Substitutions in an antibody Fv against a DUF4160 domain-containing protein

The target is a bacterial DUF4160 domain-containing protein: MPTVLRVGRFRFYFFSNERQEPPHIHVKAAEDQAKFWLDPLVLAANYGFAARELNEIEQIIVEHQTELLEAWHDYFSQT

Starting Fv (chains numbered sequentially, with H: marking heavy, L: light and no prefix the target): VH: QVQLVQSGAEVKKPGSSVKVSCKASGYTFTDGLISWVRQAPGQGLEYLGYINPDPGATNYNEKFKGRVTITADKSTSTAYMELSSLRSEDTAVYYCARVPYYYLPPDNEYVWGQGTMVTVSS VL: DVVMTQSPLSLPVTLGQPASISCRSSQSLVHLGSNQGLNWFQQRPGQSPRRLIYKASNRASGVPDRFSGSGSGTDFTLKISRVEAEDVGVYYCMQEYDRPPTFGQGTKLEIK

Computed backbone of the complex, before any changes:
Amino acid sequence: MPTVLRVGRFRFYFFSNERQEPPHIHVKAAEDQAKFWLDPLVLAANYGFAARELNEIEQIIVEHQTELLEAWHDYFSQT
Amino acid sequence: QVQLVQSGAEVKKPGSSVKVSCKASGYTFTDGLISWVRQAPGQGLEYLGYINPDPGATNYNEKFKGRVTITADKSTSTAYMELSSLRSEDTAVYYCARVPYYYLPPDNEYVWGQGTMVTVSS
Amino acid sequence: DVVMTQSPLSLPVTLGQPASISCRSSQSLVHLGSNQGLNWFQQRPGQSPRRLIYKASNRASGVPDRFSGSGSGTDFTLKISRVEAEDVGVYYCMQEYDRPPTFGQGTKLEIK
């Protein structure tokens, strides 16, 4: 699972086996994880983050949304 | 239907430990957090912590860190909360709850167990 | 810790009349983003609690539309537009905006 983006304590990455899903991003910090759809930006699942932390993550994704969408399409177009 | 069934009431002496079980049914056990809360008589609800059953990650309220241990057994779909070094202030009803990962159906049910009374008395 | 204060703690109501329960937080539960982290739970007599409202104003699945949540920041309200006999029970607010999650004291709704 390659890291696509790292901002502070948050690591953003794809799973290689999720080609069939709409564009999305996984985020991890310590023991907590979440999944966000990228287009439109919507929280898909929360595996432990507090709402304040989810809001921080949303701001990061908004700032990098074009980059993340391009990385998604580049990653899954090569296979 | 999602259901959480807890172990029976317990009476404990100060300085001992208690372990409360929470057996889940009606859903895939790894499709939600199990959280633990308590309520002392005449007091509000107080959060203890949670476990994410797969991979077993935990998060504890710092007030109880060092005294509380939350575990899960995926093979029996059962979560456990153990509280050590019991004091009279720990007398409370202890609840487990399933916290869904999702807000939208079908896997969005927030469900509480029936509660377990723990009495700490000398 | 964020302190959640409910009022009233006891709420006798006449069937068919509206009811309103207040929940106030010791710090704002809103920051930039879509998540306020404010929940309302109902516990009917002899039953386990169920979630009524999430994100301050969103009804959970299967919750009747006579229940509504409102508020932002520090002041939150649960309203029942027309109280029915099945609404008897204890109502709790809970914040999950900042760690650790914390609860109000509960409001006991009774039919008078």

Every structure and every verdict on binding here comes from computation, and none from measurement.

1. What does H:Y102I/L:E96I do to the starting design? The predicted effect is negative, so the start remains the parent sequence. H:Tyr102 rests against Ala45, and L:Glu96 shares a backbone hydrogen bond with Ala51. The variant cannot be placed reliably on the target, so there are no new contacts to compare, and neither substitution can be singled out.

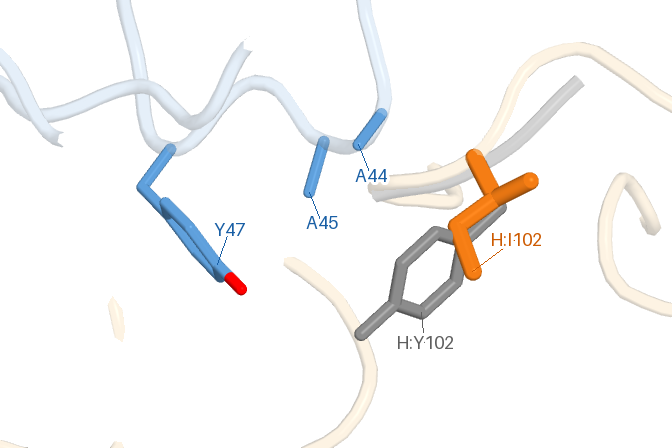
H:Y102I near Ala44, Ala45 and Tyr47, with the old side chain gray, the new one orange and target residues blue. Throughout, dashed lines are the polar contacts of just the one model drawn; the text goes by what most predictions agree on, which may be fewer bonds.

2. How does H:Y101V fare? It outperforms the start in silico and becomes the parent sequence. In CDR-H3, valine keeps the tyrosine's backbone hydrogen bond to Asn46 and its contact with Tyr47, while also fitting against Asn46. Nearby, H:Leu33 now meets Tyr47, H:Tyr50 meets Gly48 and H:Tyr103 meets Leu43, although L:Ser34 releases Glu58 and L:Asn35 leaves Leu54. Valine is compact and favors an extended backbone, which may help the heavy chain settle along this target strand.

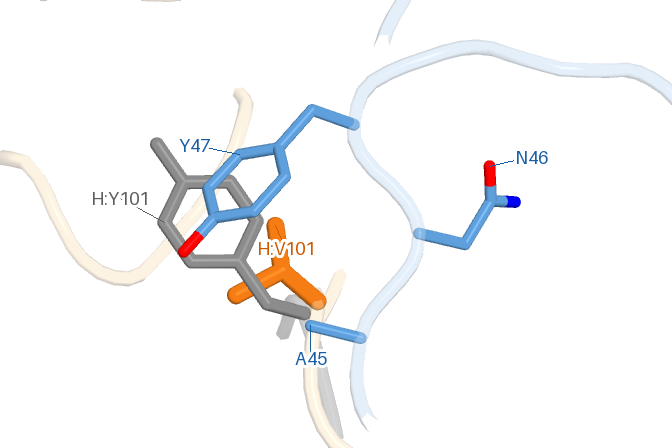
H:Y101V beside target residues Ala45, Asn46 and Tyr47.

3. What follows from enlarging a nearby ring with H:Y103W? The variant underperforms in silico. H:Tyr103 lies against both Leu43 and Asn46, whereas tryptophan retains only Leu43. The broader ring probably fits less well along the strand, despite offering more nonpolar surface.

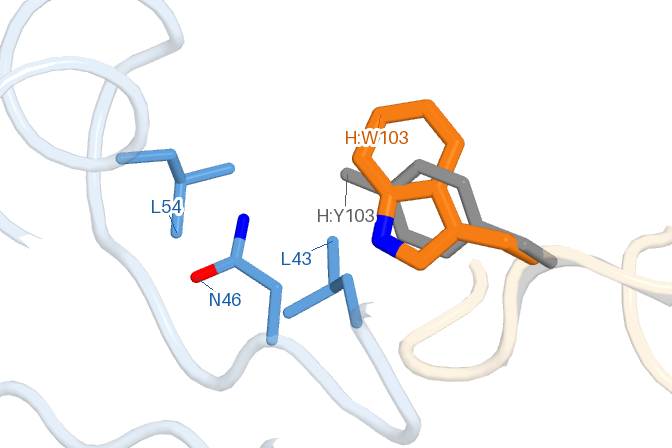
H:Y103W with target residues Leu43, Asn46 and Leu54.

4. How does H:N52V/H:V101F compare with the parent sequence? Its predicted effect is strongly negative. H:Asn52 only grazes Tyr47, while H:Val101 pairs with the Asn46 backbone and sits against Asn46 and Tyr47. No dependable model of the new complex emerges. Returning an aromatic ring to H:101 may crowd the strand, in line with round 2, but the loss of a polar side chain at H:52 could also matter.

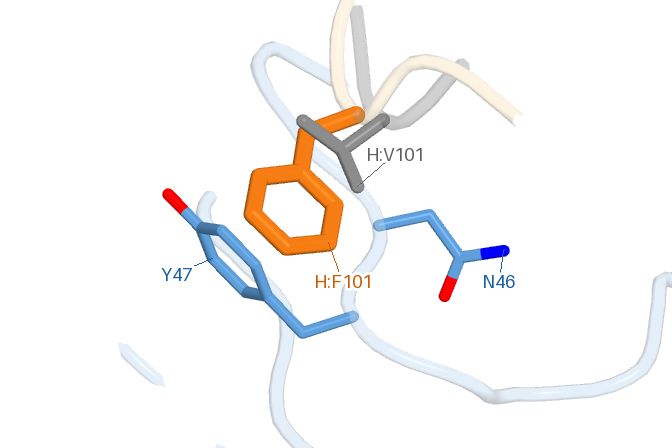
H:V101F next to target residues Asn46 and Tyr47.

5. What is the result of H:Y50N/L:E96I? This pair underperforms the parent sequence in silico. H:Tyr50 hydrogen-bonds to Asp32 and the Gly48 backbone and leans on Gly48, whereas the shorter asparagine makes no lasting contact. L:Ile96 preserves the backbone bond to Ala51. Elsewhere, L:Ser34 gains bonds to Asn55 and Glu58, but packing against Tyr47, Ala51 and Glu56 is reduced. Losing the tyrosine's reach is a plausible cause, though this round does not isolate it.

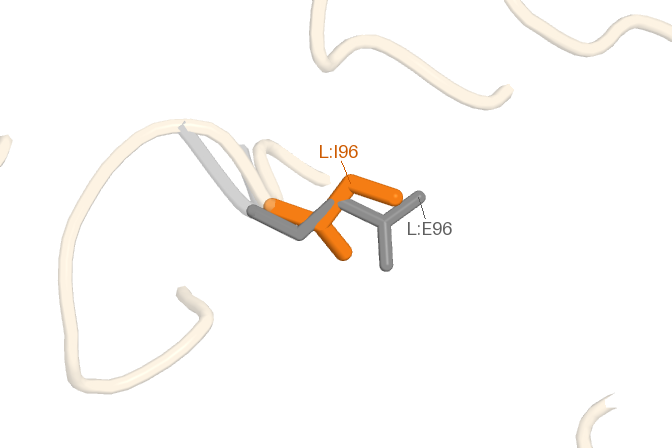
L:E96I, with no target residue near enough to be drawn.

6. What happens with L:L32D/L:Y97T? The predicted effect is negative, and large. L:Leu32 touches Asn55 and Glu56 and bonds to Asn55 through its backbone, while aspartate holds none of these contacts. L:Thr97 keeps the tyrosine's backbone bond and contact with Arg52, but both it and L:Asn35 lose touch with Ala51. Together, the smaller polar residues seem to cover the target helix poorly, and an acid may be unwelcome near Glu56.

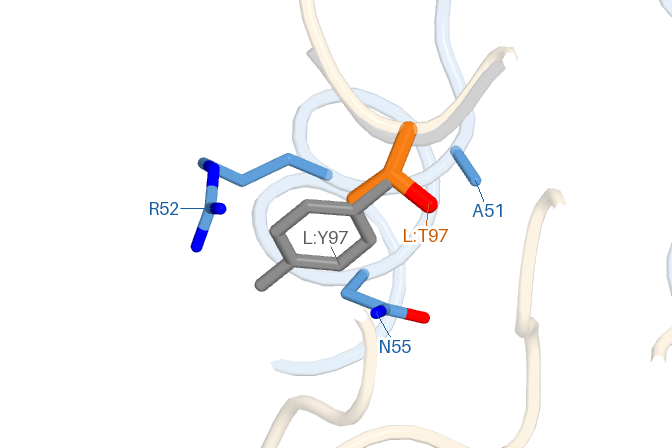
L:Y97T alongside target residues Ala51, Arg52 and Asn55.

7. How does CDR-L1 respond to L:N35Y? In silico, the variant underperforms by a wide margin. L:Asn35 nestles against Ala51 and hydrogen-bonds to Asn55 through its backbone. With tyrosine there, the placement of the Fv becomes uncertain. A large ring may not fit so near the helix, although there are no reliable new contacts to confirm this.

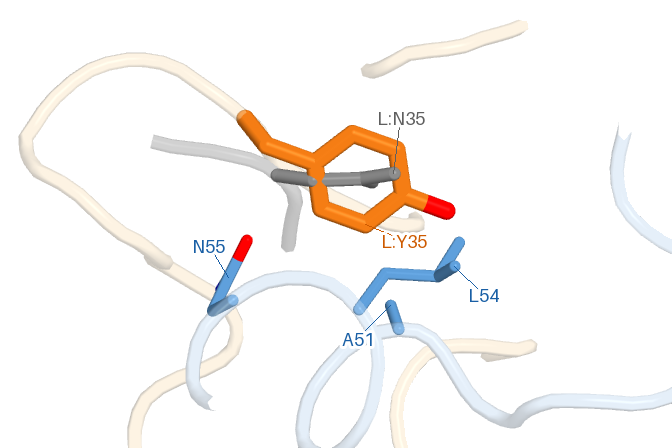
L:N35Y overlaid on the parent's pose, near target residues Ala51, Leu54 and Asn55.

8. What does removing a side chain with L:L32G do? It has a strongly negative predicted effect. The leucine lies against Asn55 and Glu56 and makes a backbone bond to Asn55, whereas the glycine variant has no well-defined position on the target. Glycine offers little packing surface and makes loops more flexible, and either could explain the result.

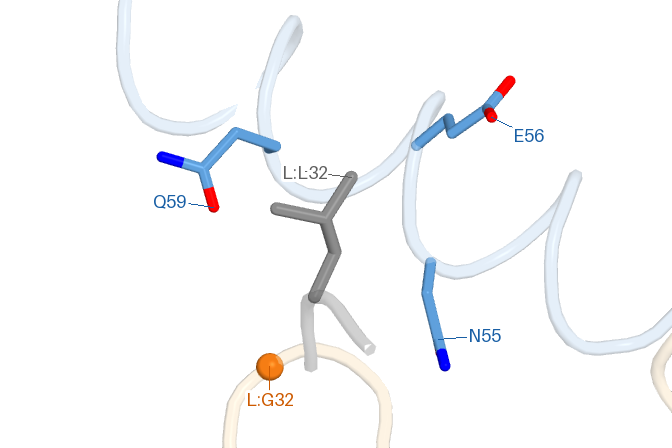
L:L32G superimposed on the parent's pose, with target residues Asn55, Glu56 and Gln59.

9. What about L:H31F, one position earlier? The predicted effect is positive, and the substitution joins H:Y101V in the parent sequence. Histidine only brushes Asn55, but phenylalanine settles onto Ala51 and Leu54, a nonpolar patch that probably suits a hydrophobic ring. The loop's other contacts shift: the L:Val30 backbone bonds to Asn55, L:Leu32 trades Glu56 for Leu43, and L:Asn35 gives up Ala51 and Asn55. In the heavy chain, H:Asn52 closes in on Tyr47.

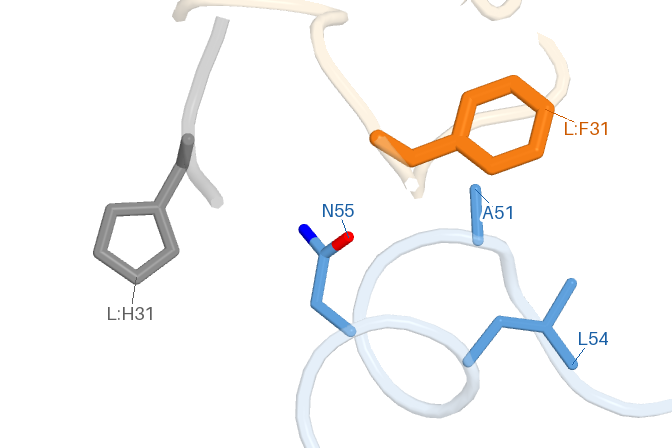
L:H31F with target residues Ala51, Leu54 and Asn55, the earlier binder overlaid on the variant's pose.

10. Where does H:Y103S/L:Q27W rank? It underperforms in silico. In the current parent sequence, H:Tyr103 covers Leu43 and Ala44 and pairs with the Ala44 backbone, while serine scarcely reaches Ala44. H:Val101 also loses its hold on Asn46, and H:Tyr102 gains contact with Leu43 but drops its hydrogen bond to Tyr47. Neither residue at L:27 engages the target, so a loosened CDR-H3 is the likelier explanation, though the substitutions are not tested apart.

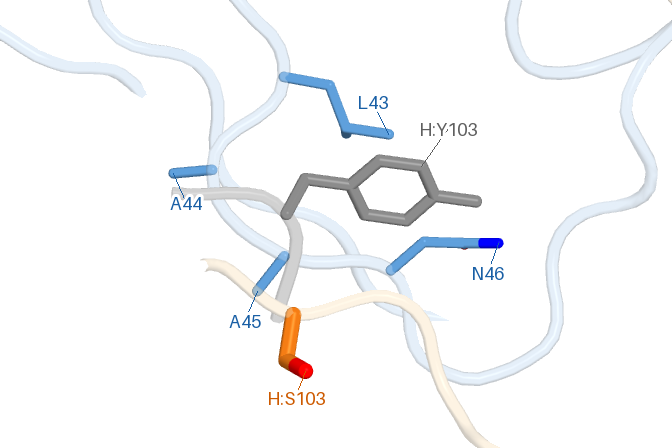
H:Y103S along target residues Leu43, Ala44, Ala45 and Asn46.

11. What comes of exchanging an acid for an aromatic ring in L:D98W? The predicted effect is sharply negative. L:Asp98 both touches Arg52 and forms a salt bridge with it, and tryptophan keeps the contact without the charge pairing. L:Asn35 regains Ala51 and Asn55, but L:Phe31 leaves Ala51, L:Val30 loses its bond to Asn55, and H:Asn52 withdraws from Tyr47. Packing against this arginine appears to be a poor replacement for balancing its charge.

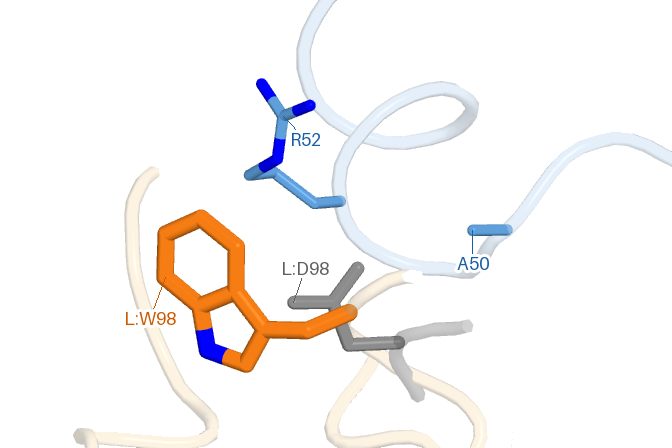
L:D98W beside target residues Ala50 and Arg52.

12. How does adding a side chain with L:G33N turn out? The variant heavily underperforms in silico. Glycine and asparagine both make only glancing contact with Glu58, so the local contacts do not explain the drop. Farther away, L:Val30 loses its backbone bond to Asn55 and L:Asp98 fits less closely against Arg52. Glycine may allow a loop shape that asparagine disturbs.

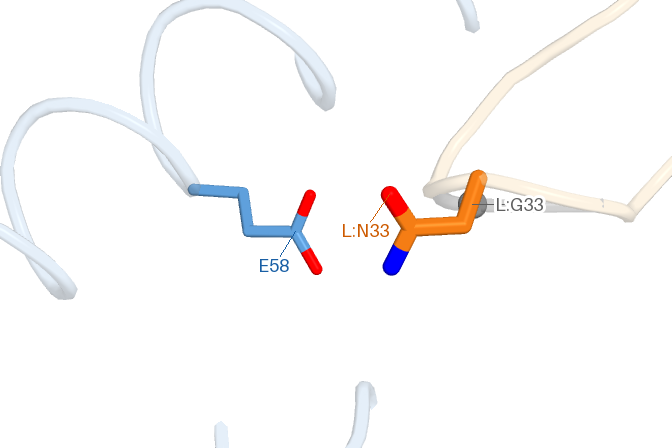
L:G33N near target residue Glu58.

13. What is the effect of H:P55E/L:G37A? The pair outperforms the parent sequence in silico, and both substitutions are carried forward. Where proline only skims Gln33, H:Glu55 hydrogen-bonds to it and forms a salt bridge with Lys28, despite lying near the like-charged Glu31. L:Ala37 just reaches Ala51, where glycine had no stable contact. L:Glu96 gains a backbone bond to Ala51, while H:Asn52 eases off Tyr47. The new charge pair is an appealing explanation, but the alanine may contribute too.

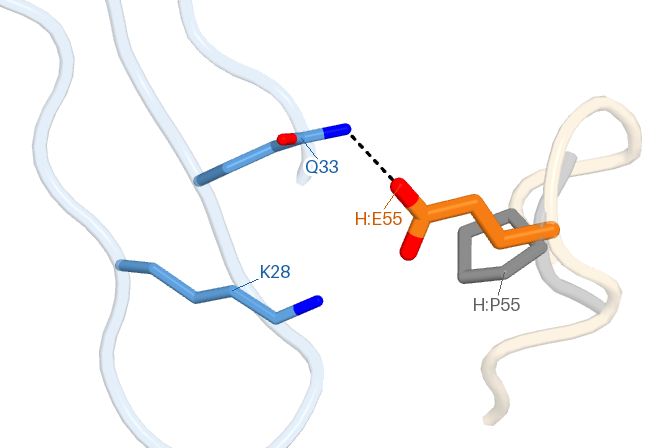
H:P55E with target residues Lys28 and Gln33.

14. How do the substitutions H:V101L/L:R99K compare? Their predicted effect is about neutral, and the parent sequence stays as it is. Leucine keeps the backbone bond to Asn46 and the contact with Tyr47, but loses valine's packing against Asn46. Lysine preserves arginine's salt bridges to Asp32 and Glu53 and its bond to the Gly48 backbone, adding a bridge to Glu31 and contact with Ala50. H:Asn59 also engages Glu31, while H:Tyr103 loses its backbone bond to Ala44. Gains and losses may cancel, or each substitution may simply be tolerated.

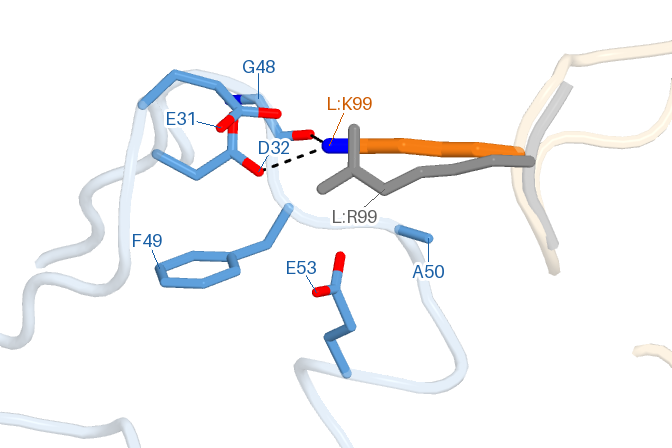
L:R99K among target residues Glu31, Asp32, Gly48, Ala50 and Glu53.

15. What does L:D98W do now that the parent sequence includes H:P55E/L:G37A? Once more, it underperforms greatly in silico. Tryptophan stays against Arg52 but cannot form the aspartate's salt bridge. This time no other contacts shift, which strengthens the inference that the charge pair itself matters.

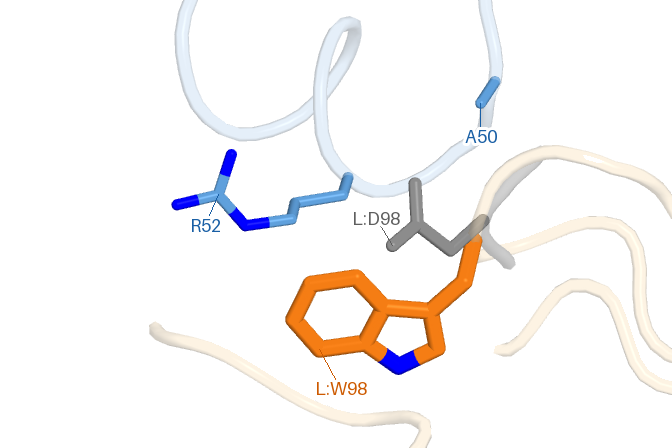
L:D98W in the current parent sequence, with target residues Ala50 and Arg52.

16. How does H:L33I/L:Y97R perform? The predicted effect is strongly negative. H:Ile33 rests on Tyr47, whereas leucine only lightly meets Tyr47 and Gly48. L:Arg97 retains the tyrosine's backbone bonds and packing with Ala51 and Arg52, but brings a positive charge close to Arg52. Repulsion could outweigh the preserved contacts, although a cost from the isoleucine cannot be excluded.

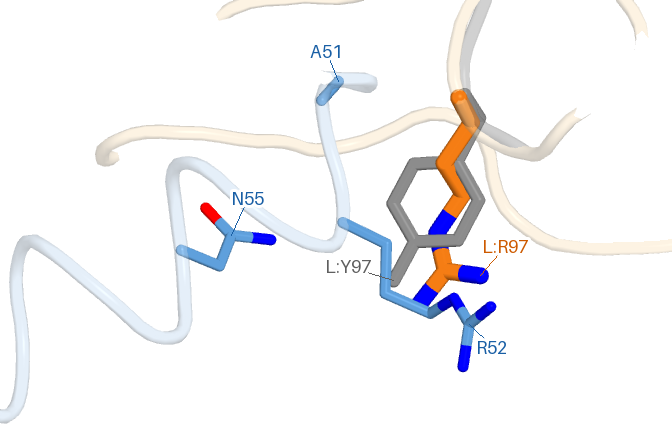
L:Y97R next to target residues Ala51, Arg52 and Asn55.

17. What happens when that heavy-chain position changes alone, as H:L33S? The design underperforms in silico. Serine loses leucine's faint contact with Tyr47 and Gly48. In addition, H:Val101 no longer fits against Asn46, and H:Tyr103 loses its backbone bond to Ala44. The leucine may therefore act mostly indirectly, with its bulk supporting CDR-H3.

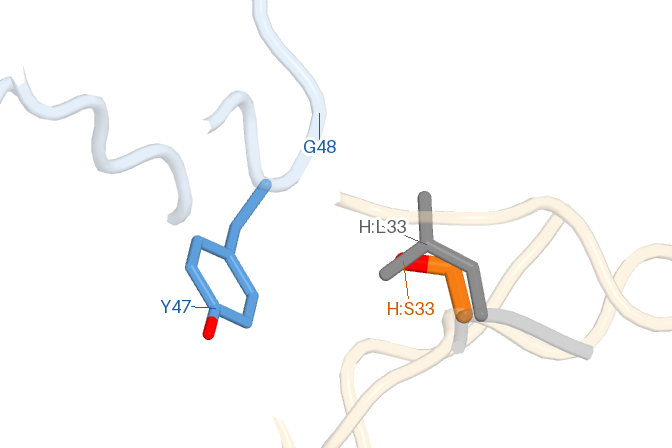
H:L33S near target residues Tyr47 and Gly48.

18. What do the beta-branched residues of L:L32T/L:Y97V bring? They bring a large negative predicted effect. Threonine keeps leucine's contacts with Leu54 and Glu58 and the backbone bond to Asn55, but misses Leu43. Valine keeps tyrosine's backbone bonds to Ala51 and Arg52, yet lies against only Ala51. H:Tyr103 also loses its backbone bond to Ala44. The shorter side chains probably leave too much surface uncovered, though the share of each is unknown.

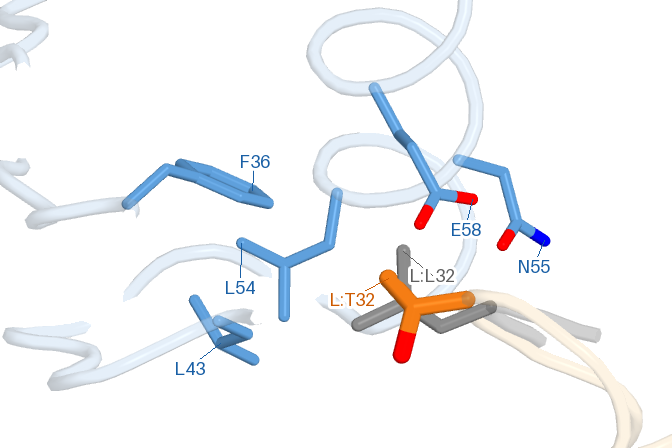
L:L32T among target residues Phe36, Leu43, Leu54, Asn55 and Glu58.

The best design overall comes from round 13 and carries H:P55E/H:Y101V/L:H31F/L:G37A. It far outperforms the start in silico, and its interface is modelled with confidence.

Its sequence is: VH: QVQLVQSGAEVKKPGSSVKVSCKASGYTFTDGLISWVRQAPGQGLEYLGYINPDEGATNYNEKFKGRVTITADKSTSTAYMELSSLRSEDTAVYYCARVPVYYLPPDNEYVWGQGTMVTVSS VL: DVVMTQSPLSLPVTLGQPASISCRSSQSLVFLGSNQALNWFQQRPGQSPRRLIYKASNRASGVPDRFSGSGSGTDFTLKISRVEAEDVGVYYCMQEYDRPPTFGQGTKLEIK

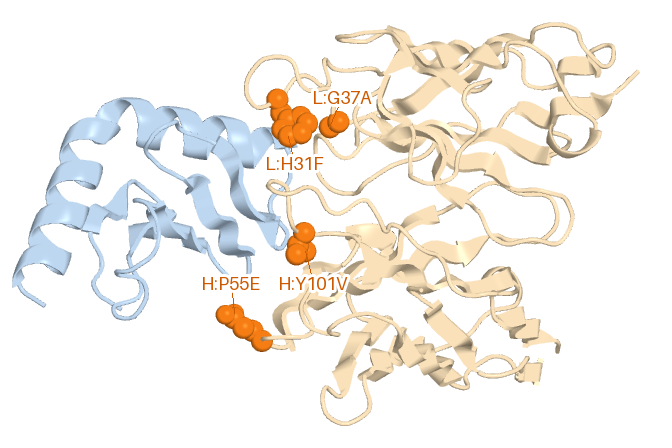
The whole final complex, with the target pale blue, the binder pale orange and the side chains that differ from the start as orange spheres.

Along the target strand from Leu43 to Tyr47, the predictions favor backbone pairing by H:Val101, H:Tyr103 and H:Leu104, with H:Tyr102 contacting Ala45 and Tyr47. They prefer an aliphatic side chain at H:101, tyrosine at H:103 and a supporting leucine at H:33. On the helix from Ala51 to Glu58, they favor substantial nonpolar surface from L:Phe31, L:Leu32 and L:Tyr97, with glycine at L:33 and backbone bonds from L:Val30, L:Glu96 and L:Tyr97.

Around these patches, the favored designs match the target's charges and polar groups. L:Asp98 pairs with Arg52, a basic residue at L:99 meets Asp32 and Glu53, and H:Tyr50 reaches Asp32 and Gly48. H:Glu55 pairs with Lys28, though its benefit is seen only together with L:Ala37. The predictions argue against aromatic rings at H:101 or L:35, tryptophan at H:103 or L:98, and shortening L:Leu32. On the evidence of paired substitutions, they also discourage a small or positively charged residue at L:97.